# Refining an antibody Fv against a bacterial carboxymuconolactone decarboxylase-like domain-containing protein

Target: MTDPKKPGIEMRRHVMGDAFVDRALGNATEFTQPLQDFINEHAWGSVWNREGLPLKTRSLITLAALTALKCPQELKGHVRGALNNGCTVEEIREALLHCAVYAGVPAAVVAFRAAQEVIDEYQKPQ

Starting Fv, with each chain numbered sequentially: VH: QVQLVESGGGVVQPGRSLRLSCAASGFTVYLYDMHWVRQAPGKGLEWVAIIQGGASTTYYADSVKGRFTISRDNSKNTLHLQMNSLRAEDTAIYYCARLGQNNPFGKNAGIFFVWGQGTTVTVSS VL: QSVLTQPPSVSEAPRQRVTISCSGSSSKIRIDELNWYQQFPGKAPKLLIYYVNRRPSGVSDRFSGSKSGTSASLAISGLQSEDEAYYYCAASLVPTDAVVFGGGTKLTVL

Co-folded model of the target and the binder:
Amino acid sequence: MTDPKKPGIEMRRHVMGDAFVDRALGNATEFTQPLQDFINEHAWGSVWNREGLPLKTRSLITLAALTALKCPQELKGHVRGALNNGCTVEEIREALLHCAVYAGVPAAVVAFRAAQEVIDEYQKPQ
Amino acid sequence: QVQLVESGGGVVQPGRSLRLSCAASGFTVYLYDMHWVRQAPGKGLEWVAIIQGGASTTYYADSVKGRFTISRDNSKNTLHLQMNSLRAEDTAIYYCARLGQNNPFGKNAGIFFVWGQGTTVTVSS
Amino acid sequence: QSVLTQPPSVSEAPRQRVTISCSGSSSKIRIDELNWYQQFPGKAPKLLIYYVNRRPSGVSDRFSGSKSGTSASLAISGLQSEDEAYYYCAASLVPTDAVVFGGGTKLTVL
Repeated sequence: MTDPKKPGIEMRRHVMGDAFVDRALGNATEFTQPLQDFINEHAWGSVWNREGLPLKTRSLITLAALTALKCPQELKGHVRGALNNGCTVEEIREALLHCAVYAGVPAAVVAFRAAQEVIDEYQKPQ
Repeated sequence: QVQLVESGGGVVQPGRSLRLSCAASGFTVYLYDMHWVRQAPGKGLEWVAIIQGGASTTYYADSVKGRFTISRDNSKNTLHLQMNSLRAEDTAIYYCARLGQNNPFGKNAGIFFVWGQGTTVTVSS
Repeated sequence: QSVLTQPPSVSEAPRQRVTISCSGSSSKIRIDELNWYQQFPGKAPKLLIYYVNRRPSGVSDRFSGSKSGTSASLAISGLQSEDEAYYYCAASLVPTDAVVFGGGTKLTVL
């Protein structure tokens, strides 16, 4: 009943969504499983579980880092995560626009295109 | 299945303290912004305090700053409100609430809005 | 200083339509995320409309929401005696996510 050590999966599901996590775990192979274990333990079970910043803030910082690193596929997942955490489309826009100043306009253009795809999909009627 | 249940209300004299508890089931309190909201007899809803999801960051209404402290106990999945230096104007029903957050556009987004039944605090001589 | 202003009361006959207004005083109010709650005497508030115009499961389509500028409106069509209640608008504030409630509107069905 009581679990003094959480593996991070509950946080990951909360932020990224059950469908995302199910796919990530279901697609794991013998070769990629250690990376999934690392992600669950060190990102979601460690840094994301620290109480120093709100979850919404961590999502926006993650978007900024992924914009600067030019990782649009990972950015798409985290745009969904930001929306799940209660970030507004406007807050996401402001975070990415901020990156145009500090990470460069081309990186921001790539990030905006990736984010737009996710926002459009996220807002479709169910 | 998602539920909030408040307790700890009662009748107290001005200047005294009271601690409210809110037991949550069906979700993990730590992951969500959690609020206290109160309603004085015959009056409207007044927001009291927030503790932000995943963080120890808190904010308070001006009427309670310096006297009330919101907190949570993650091991017991409970939210708390420590009320010090109580005044007659603090007399109210106190609700704990989860007021949105997490996927506002998805299916069943309305289930992220949860109120408890309230616990009554009466401050009188 | 951020305030949501509602009329203290509205009245209308059965089967008619009524609109309850909610005006924001400040740009810090997240008006695009404004919610409406229904409250019957002795009961906790119940979510009626979220994000301005979205209805949760189980809420009648007689209830609808809209906004214009810094104001939001709740409309109730086909009024029934069981709609007699208090109605509150509420929104989060930038940047703290503190919540402001309107003063509440008592709906009387004549």

All structures and binding outcomes here are computed predictions, not measurements.

## Round 1

Following heavy Y30K, L31A, Q101L and P104A, predicted binding is greatly reduced from that of the starting design, our first parent. In the parent, heavy Y30 hydrogen-bonds to the backbone of target N49, heavy L31 nestles against target E10, M11 and H14, and heavy Q101 meets target N85. The variant cannot be placed reliably, so lost packing is only a plausible cause.

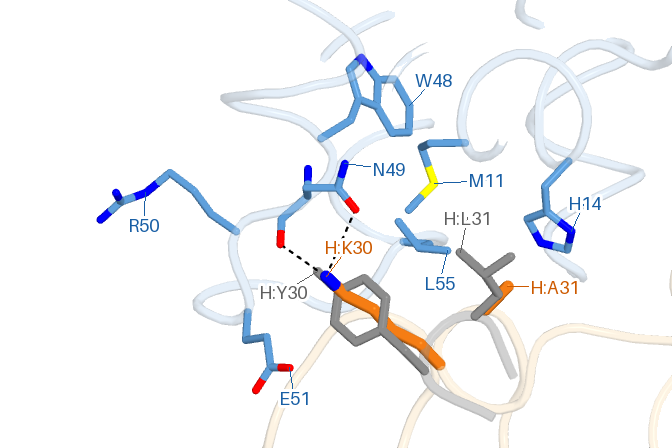
Heavy Y30K and L31A near target M11, H14, N49 and E51, with old side chains gray, new ones orange and target residues blue. Throughout, dashed lines are the polar contacts of just the one model drawn; some don't hold up in repeat predictions, and the text doesn't count them.

## Round 2

Modelled binding after heavy N103S and K107L is far worse than the parent's. Heavy N103 hydrogen-bonds to target Y122, and heavy K107 lies against target Q126. Serine may be too short and leucine too nonpolar to replace them, but the variant's pose is too uncertain to tell.

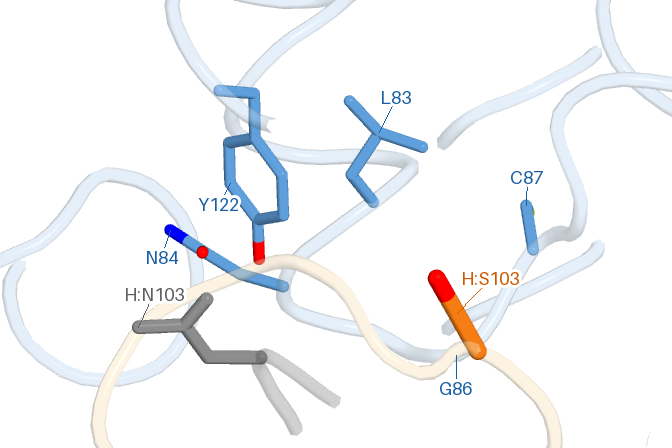
Heavy N103S, laid onto the parent's pose, near target N84 and Y122.

## Round 3

The predicted affinity conferred by heavy T57S, Q101T, N103E and K107E trails the parent's. Heavy E103 gives up the hydrogen bond to target Y122 and grazes target D18, a like charge. Heavy T101 and E107 make little or no contact, and the salt bridge from heavy D33 to target K56 disappears. A new bridge from heavy R72 to target E51 apparently does not compensate.

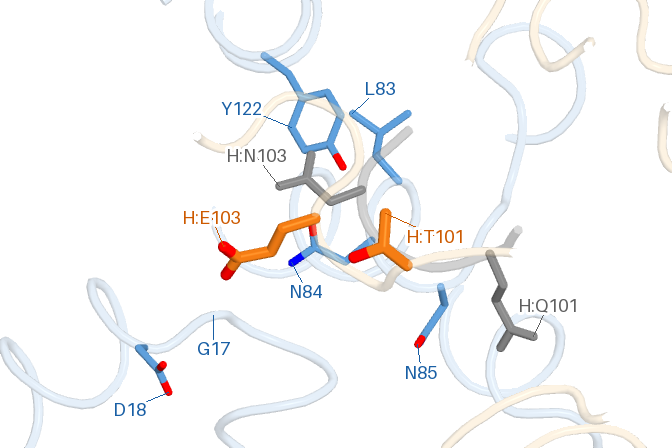
Heavy N103E and Q101T near target D18, N84, N85 and Y122.

## Round 4

With heavy T28L, Y32S, G54A and N102T, computed binding falls sharply. Leucine cannot make the hydrogen bond from heavy T28 to target E10, and serine lacks the ring that heavy Y32 rests on target H14. Heavy N102 also bonds to that histidine in the parent. No dependable pose emerges, and the blame cannot be divided.

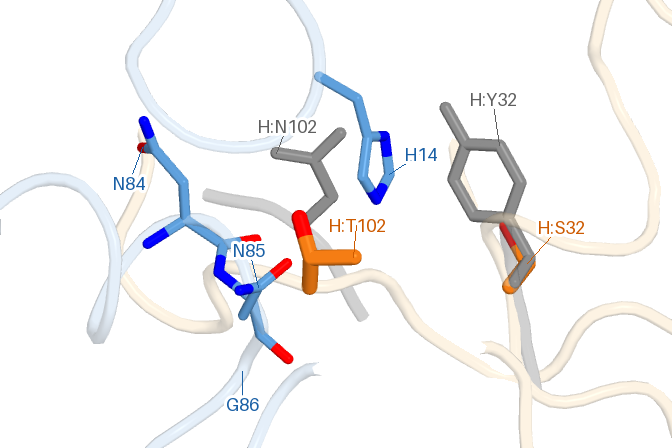
Heavy N102T and Y32S, laid onto the parent's pose, near target H14 and N84.

## Round 5

After heavy Y32F, A55G, S56Q and N102R, the Fv is predicted to bind worse than the parent. Heavy F32 still covers target H14, and heavy Q56 hydrogen-bonds to target E51. However, heavy G55 loosens the packing on target L53 and P54, and heavy R102 trades hydrogen bonds to target H14 and N84 for contact with target G86. Either loss could matter.

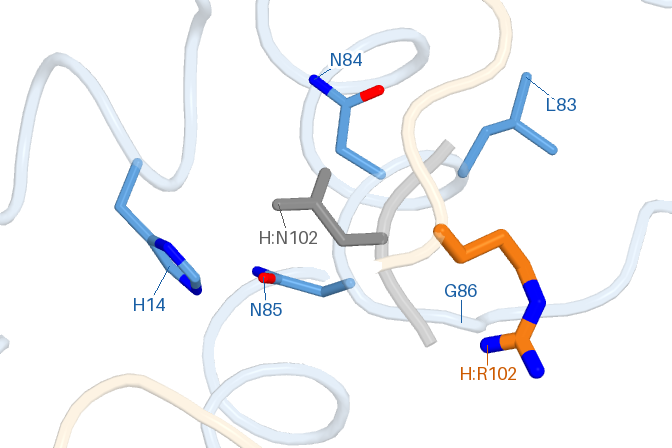
Heavy N102R near target H14, N84 and G86.

## Round 6

Light S92R gives an expected affinity exceeding the parent's, and is carried forward. The serine has no lasting contact, whereas the long arginine reaches the backbone of target G86 and hydrogen-bonds to it. Bonds also form from heavy S56 to target E51 and from heavy Q101 to the backbone of target N84. These gains seem to outweigh placing a positive charge near target K56.

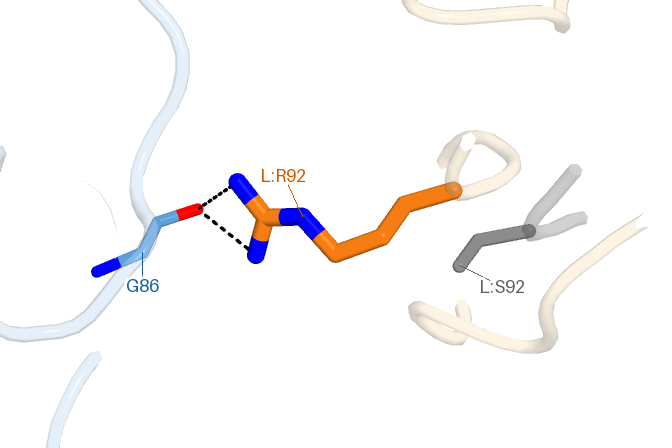
Light S92R beside target G86.

## Round 7

Following heavy G54D and light R54E, predicted binding drops steeply, with no trustworthy pose. Heavy G54 skirts target R50, E51, L53 and L55, where an aspartate may be crowded or repelled by the glutamate. Light R54 hydrogen-bonds to the backbone of target Y122, and glutamate cannot act as a donor to a carbonyl.

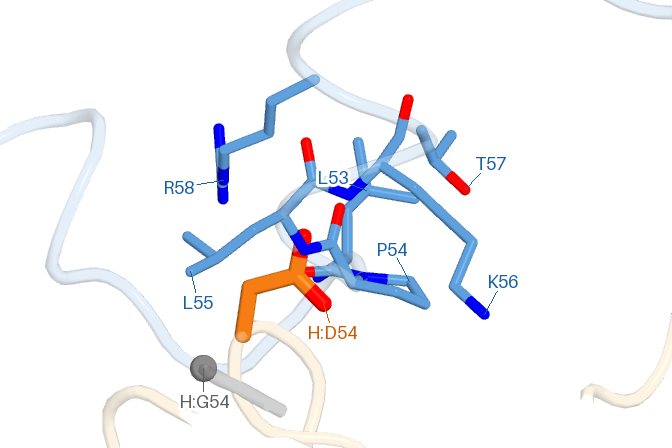
Heavy G54D, laid onto the parent's pose, near target L53, P54 and L55.

## Round 8

Modelled binding after light D97Y is on par with the parent's, and the substitution is not kept. The aspartate's salt bridge to target K56 gives way to a ring that lies against target K56 and E91 and hydrogen-bonds to the latter. Light R30 switches its bridge from target E91 to E90. This looks like an even exchange.

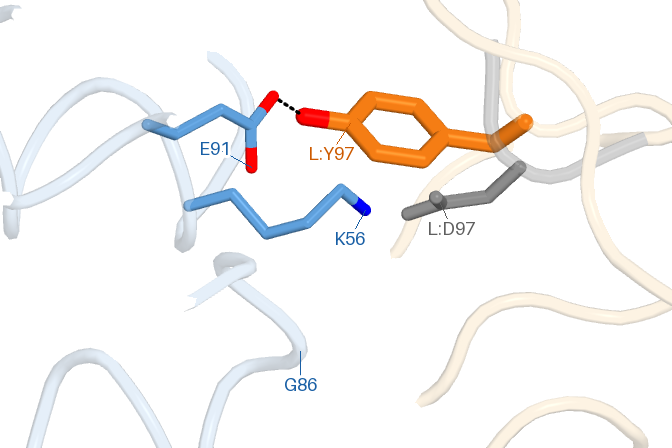
Light D97Y near target K56 and E91.

## Round 9

The computed affinity with heavy N102S roughly equals that of the parent, which stays. In this parent, heavy N102 bonds to target Y122 through its backbone, while the serine merely brushes target N84. The asparagine side chain appears dispensable here.

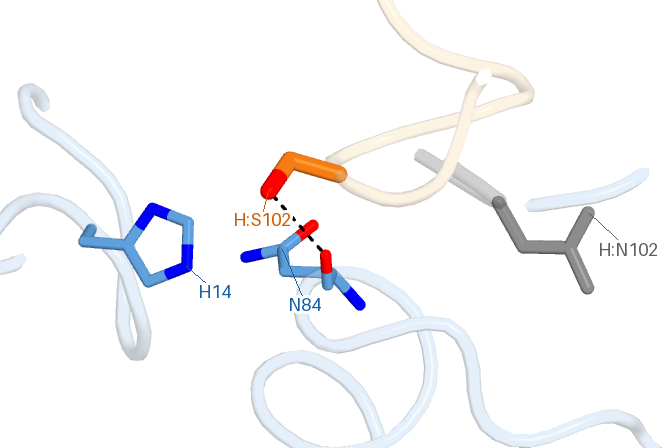
Heavy N102S near target H14 and N84, with the parent laid onto the new pose.

## Round 10

With heavy A55Y and light D97S, predicted binding is much weaker, and the pose is unresolved. Heavy A55 sits against target P54, where tyrosine may not fit. Light S97 cannot form the salt bridge to target K56. Round 8 tolerates losing that bridge, but serine offers no ring in exchange, so both substitutions remain suspect.

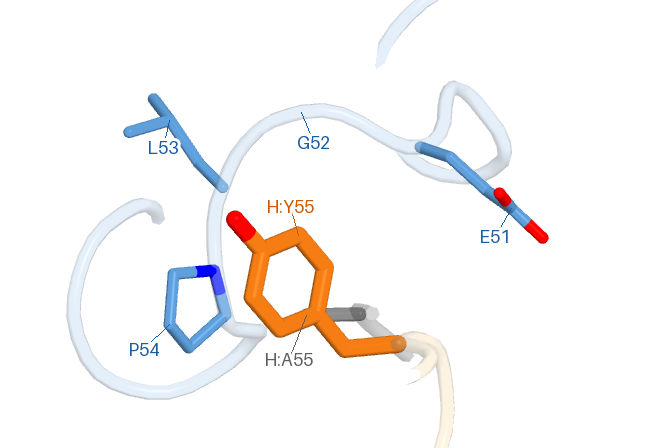
Heavy A55Y near target L53 and P54.

## Round 11

After light R30G and R92G, modelled binding is worse than the parent's. Neither glycine holds on to the target, so the salt bridge to target E91 and the hydrogen bond to target G86 both vanish. Heavy D33 and Q101 also lose their bonds to target K56 and N84. The result fits round 6, although it does not isolate light R92.

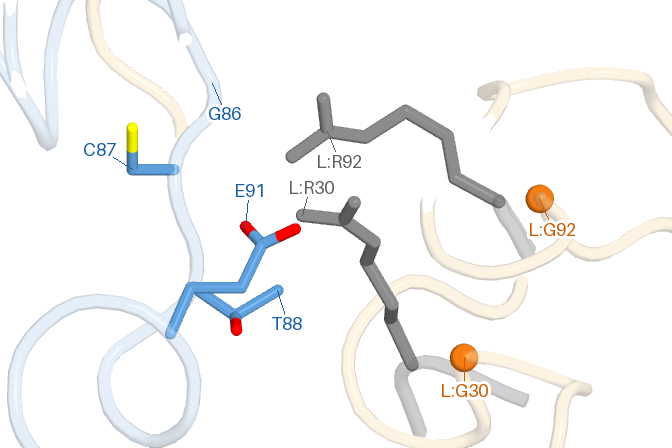
Light R30G and R92G near target G86, T88 and E91.

## Round 12

The predicted affinity conferred by light P95L falls short of the parent's. Neither residue steadily touches the target, so direct contacts do not explain this. Proline restricts the backbone and may hold CDR-L3 in shape. The loss of the bond from heavy Q101 to target N84 hints at an indirect effect.

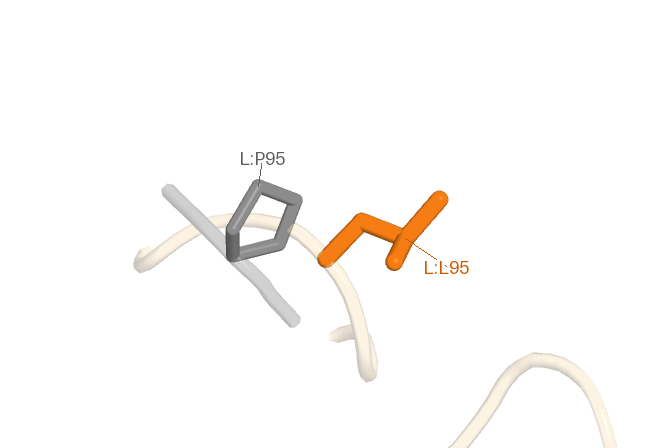
Light P95L, with the parent laid onto the new pose and no target residue close enough to draw.

## Round 13

Following heavy N102Q and light R30Y, predicted binding is enhanced, and both join the parent. Light Y30 exchanges the salt bridge to target E91 for packing against target T88, while heavy Q102 has no persistent contact. The ring is the likelier contributor, but is not tested alone. The bonds from heavy D33 to target K56 and heavy Q101 to target N84 are lost, so neither seems essential.

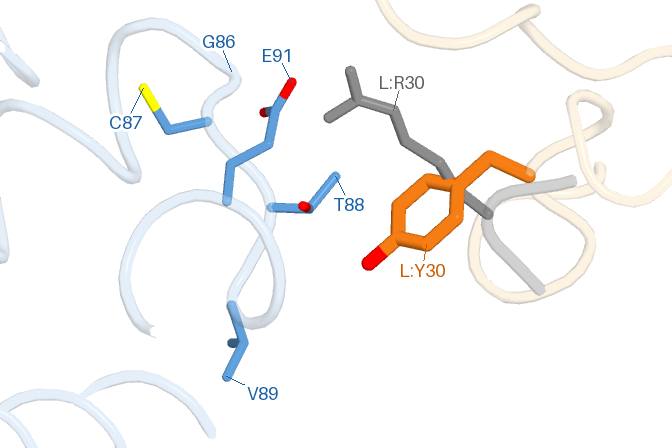
Light R30Y near target T88, V89 and E91.

## Round 14

Computed binding after heavy Y30R, G53A, A55S and F105S is better than the parent's, and all four are carried forward. Heavy R30 retains the backbone hydrogen bond to target N49, adds one to its side chain and forms a salt bridge with target E51. Heavy A53 adds packing on target L55, and heavy S55 fits against target L53 and P54.

Where heavy F105 lies on target Y122 and Q123, the serine instead meets target G17 and A19. The backbone of neighboring heavy P104 now bonds to target R80 and N84, suggesting that CDR-H3 has settled differently. No one substitution can take the credit.

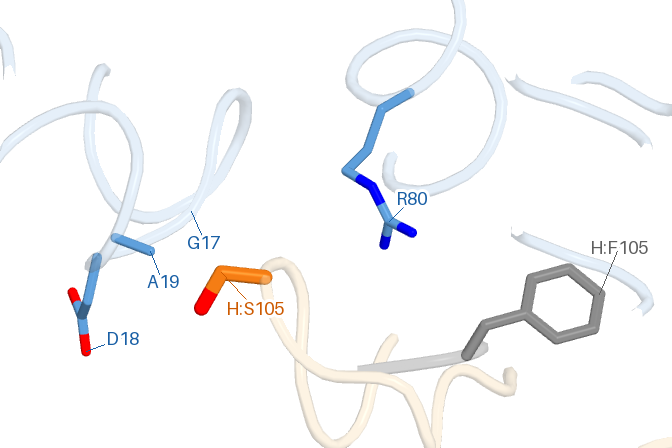
Heavy F105S near target G17, A19 and R80, with the parent laid onto the new pose.

## Round 15

The expected affinity with heavy R30Y and L31Y trails the parent's. Heavy Y31 keeps the leucine's contacts with target E10, M11 and H14. Heavy Y30 still bonds to the backbone of target N49, but cannot form a salt bridge with target E51. That lost charge pair is a likely cause, although heavy P104 also loses its bond to target R80.

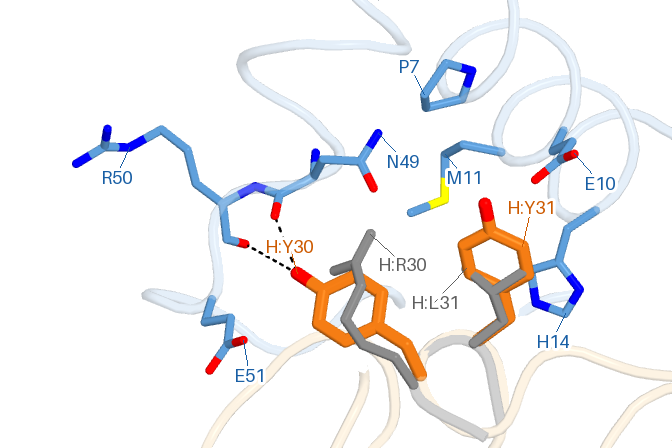
Heavy L31Y and R30Y near target M11, H14, N49 and E51.

## Round 16

Following heavy R30D and S55I with light Y51W and V94L, predicted binding is greatly reduced. Heavy D30 would face target E51 with a like charge, and heavy I55 may crowd target P54. Tryptophan could disturb the fit of light Y51 against target Y122 and Q123. Without a credible pose, these remain guesses.

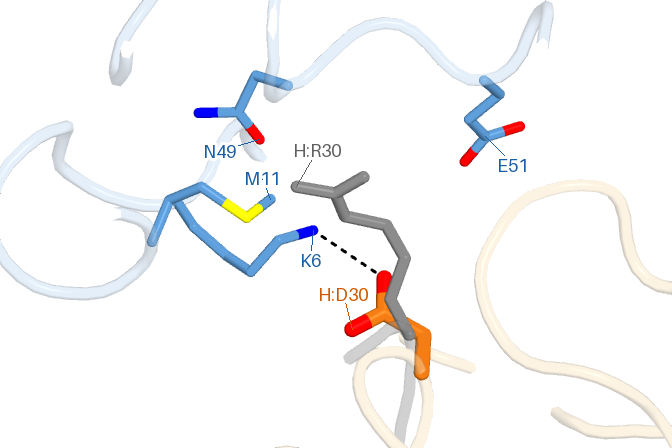
Heavy R30D near target N49 and E51.

## What this target wants from a binder

The best design comes from round 14. It carries heavy Y30R, G53A, A55S, N102Q and F105S with light R30Y and S92R, and is predicted to bind far better than the start, with a confidently modelled interface.

Final Fv: VH: QVQLVESGGGVVQPGRSLRLSCAASGFTVRLYDMHWVRQAPGKGLEWVAIIQAGSSTTYYADSVKGRFTISRDNSKNTLHLQMNSLRAEDTAIYYCARLGQQNPSGKNAGIFFVWGQGTTVTVSS VL: QSVLTQPPSVSEAPRQRVTISCSGSSSKIYIDELNWYQQFPGKAPKLLIYYVNRRPSGVSDRFSGSKSGTSASLAISGLQSEDEAYYYCAARLVPTDAVVFGGGTKLTVL

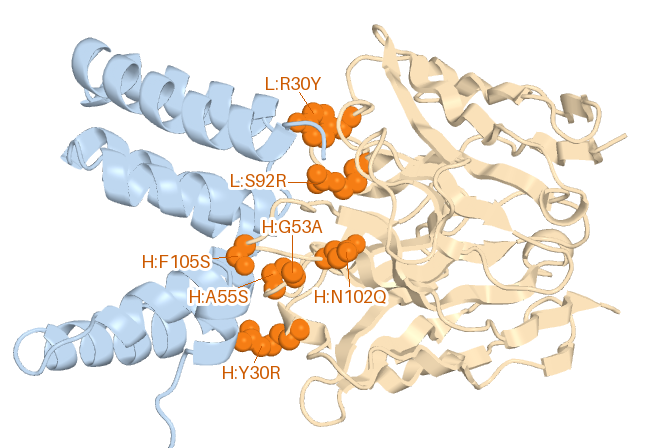
The final complex, with the target pale blue, the binder pale orange and side chains that differ from the start as orange spheres.

Around target E51, the predictions favor positive charges and hydrogen-bond donors, supplied by heavy R30, R72 and N74. The target helix bearing E10, M11 and H14 takes a hydroxyl at heavy 28, a sizable hydrophobic residue at heavy 31 and a ring at heavy 32. Target L53 to L55 appears to suit small residues at heavy 53 to 55.

In CDR-H3, the favored design sets heavy P104 and a small S105 against target G17, A19, R80 and N84, while heavy 102 accepts several neutral polar residues. On the light chain, the predictions favor arginine at 92 reaching target G86, tyrosine at 30 on target T88, and Y51 and R54 at target Y122. Light 97 can meet target K56 with either aspartate or tyrosine.

The clearest thing to avoid is replacing light P95 with leucine, which weakens predicted binding on its own. Acids at heavy 30 or 54, bulk at heavy 55 and stripping both light 30 and 92 to glycine also look unfavorable, though that evidence comes only from combined substitutions.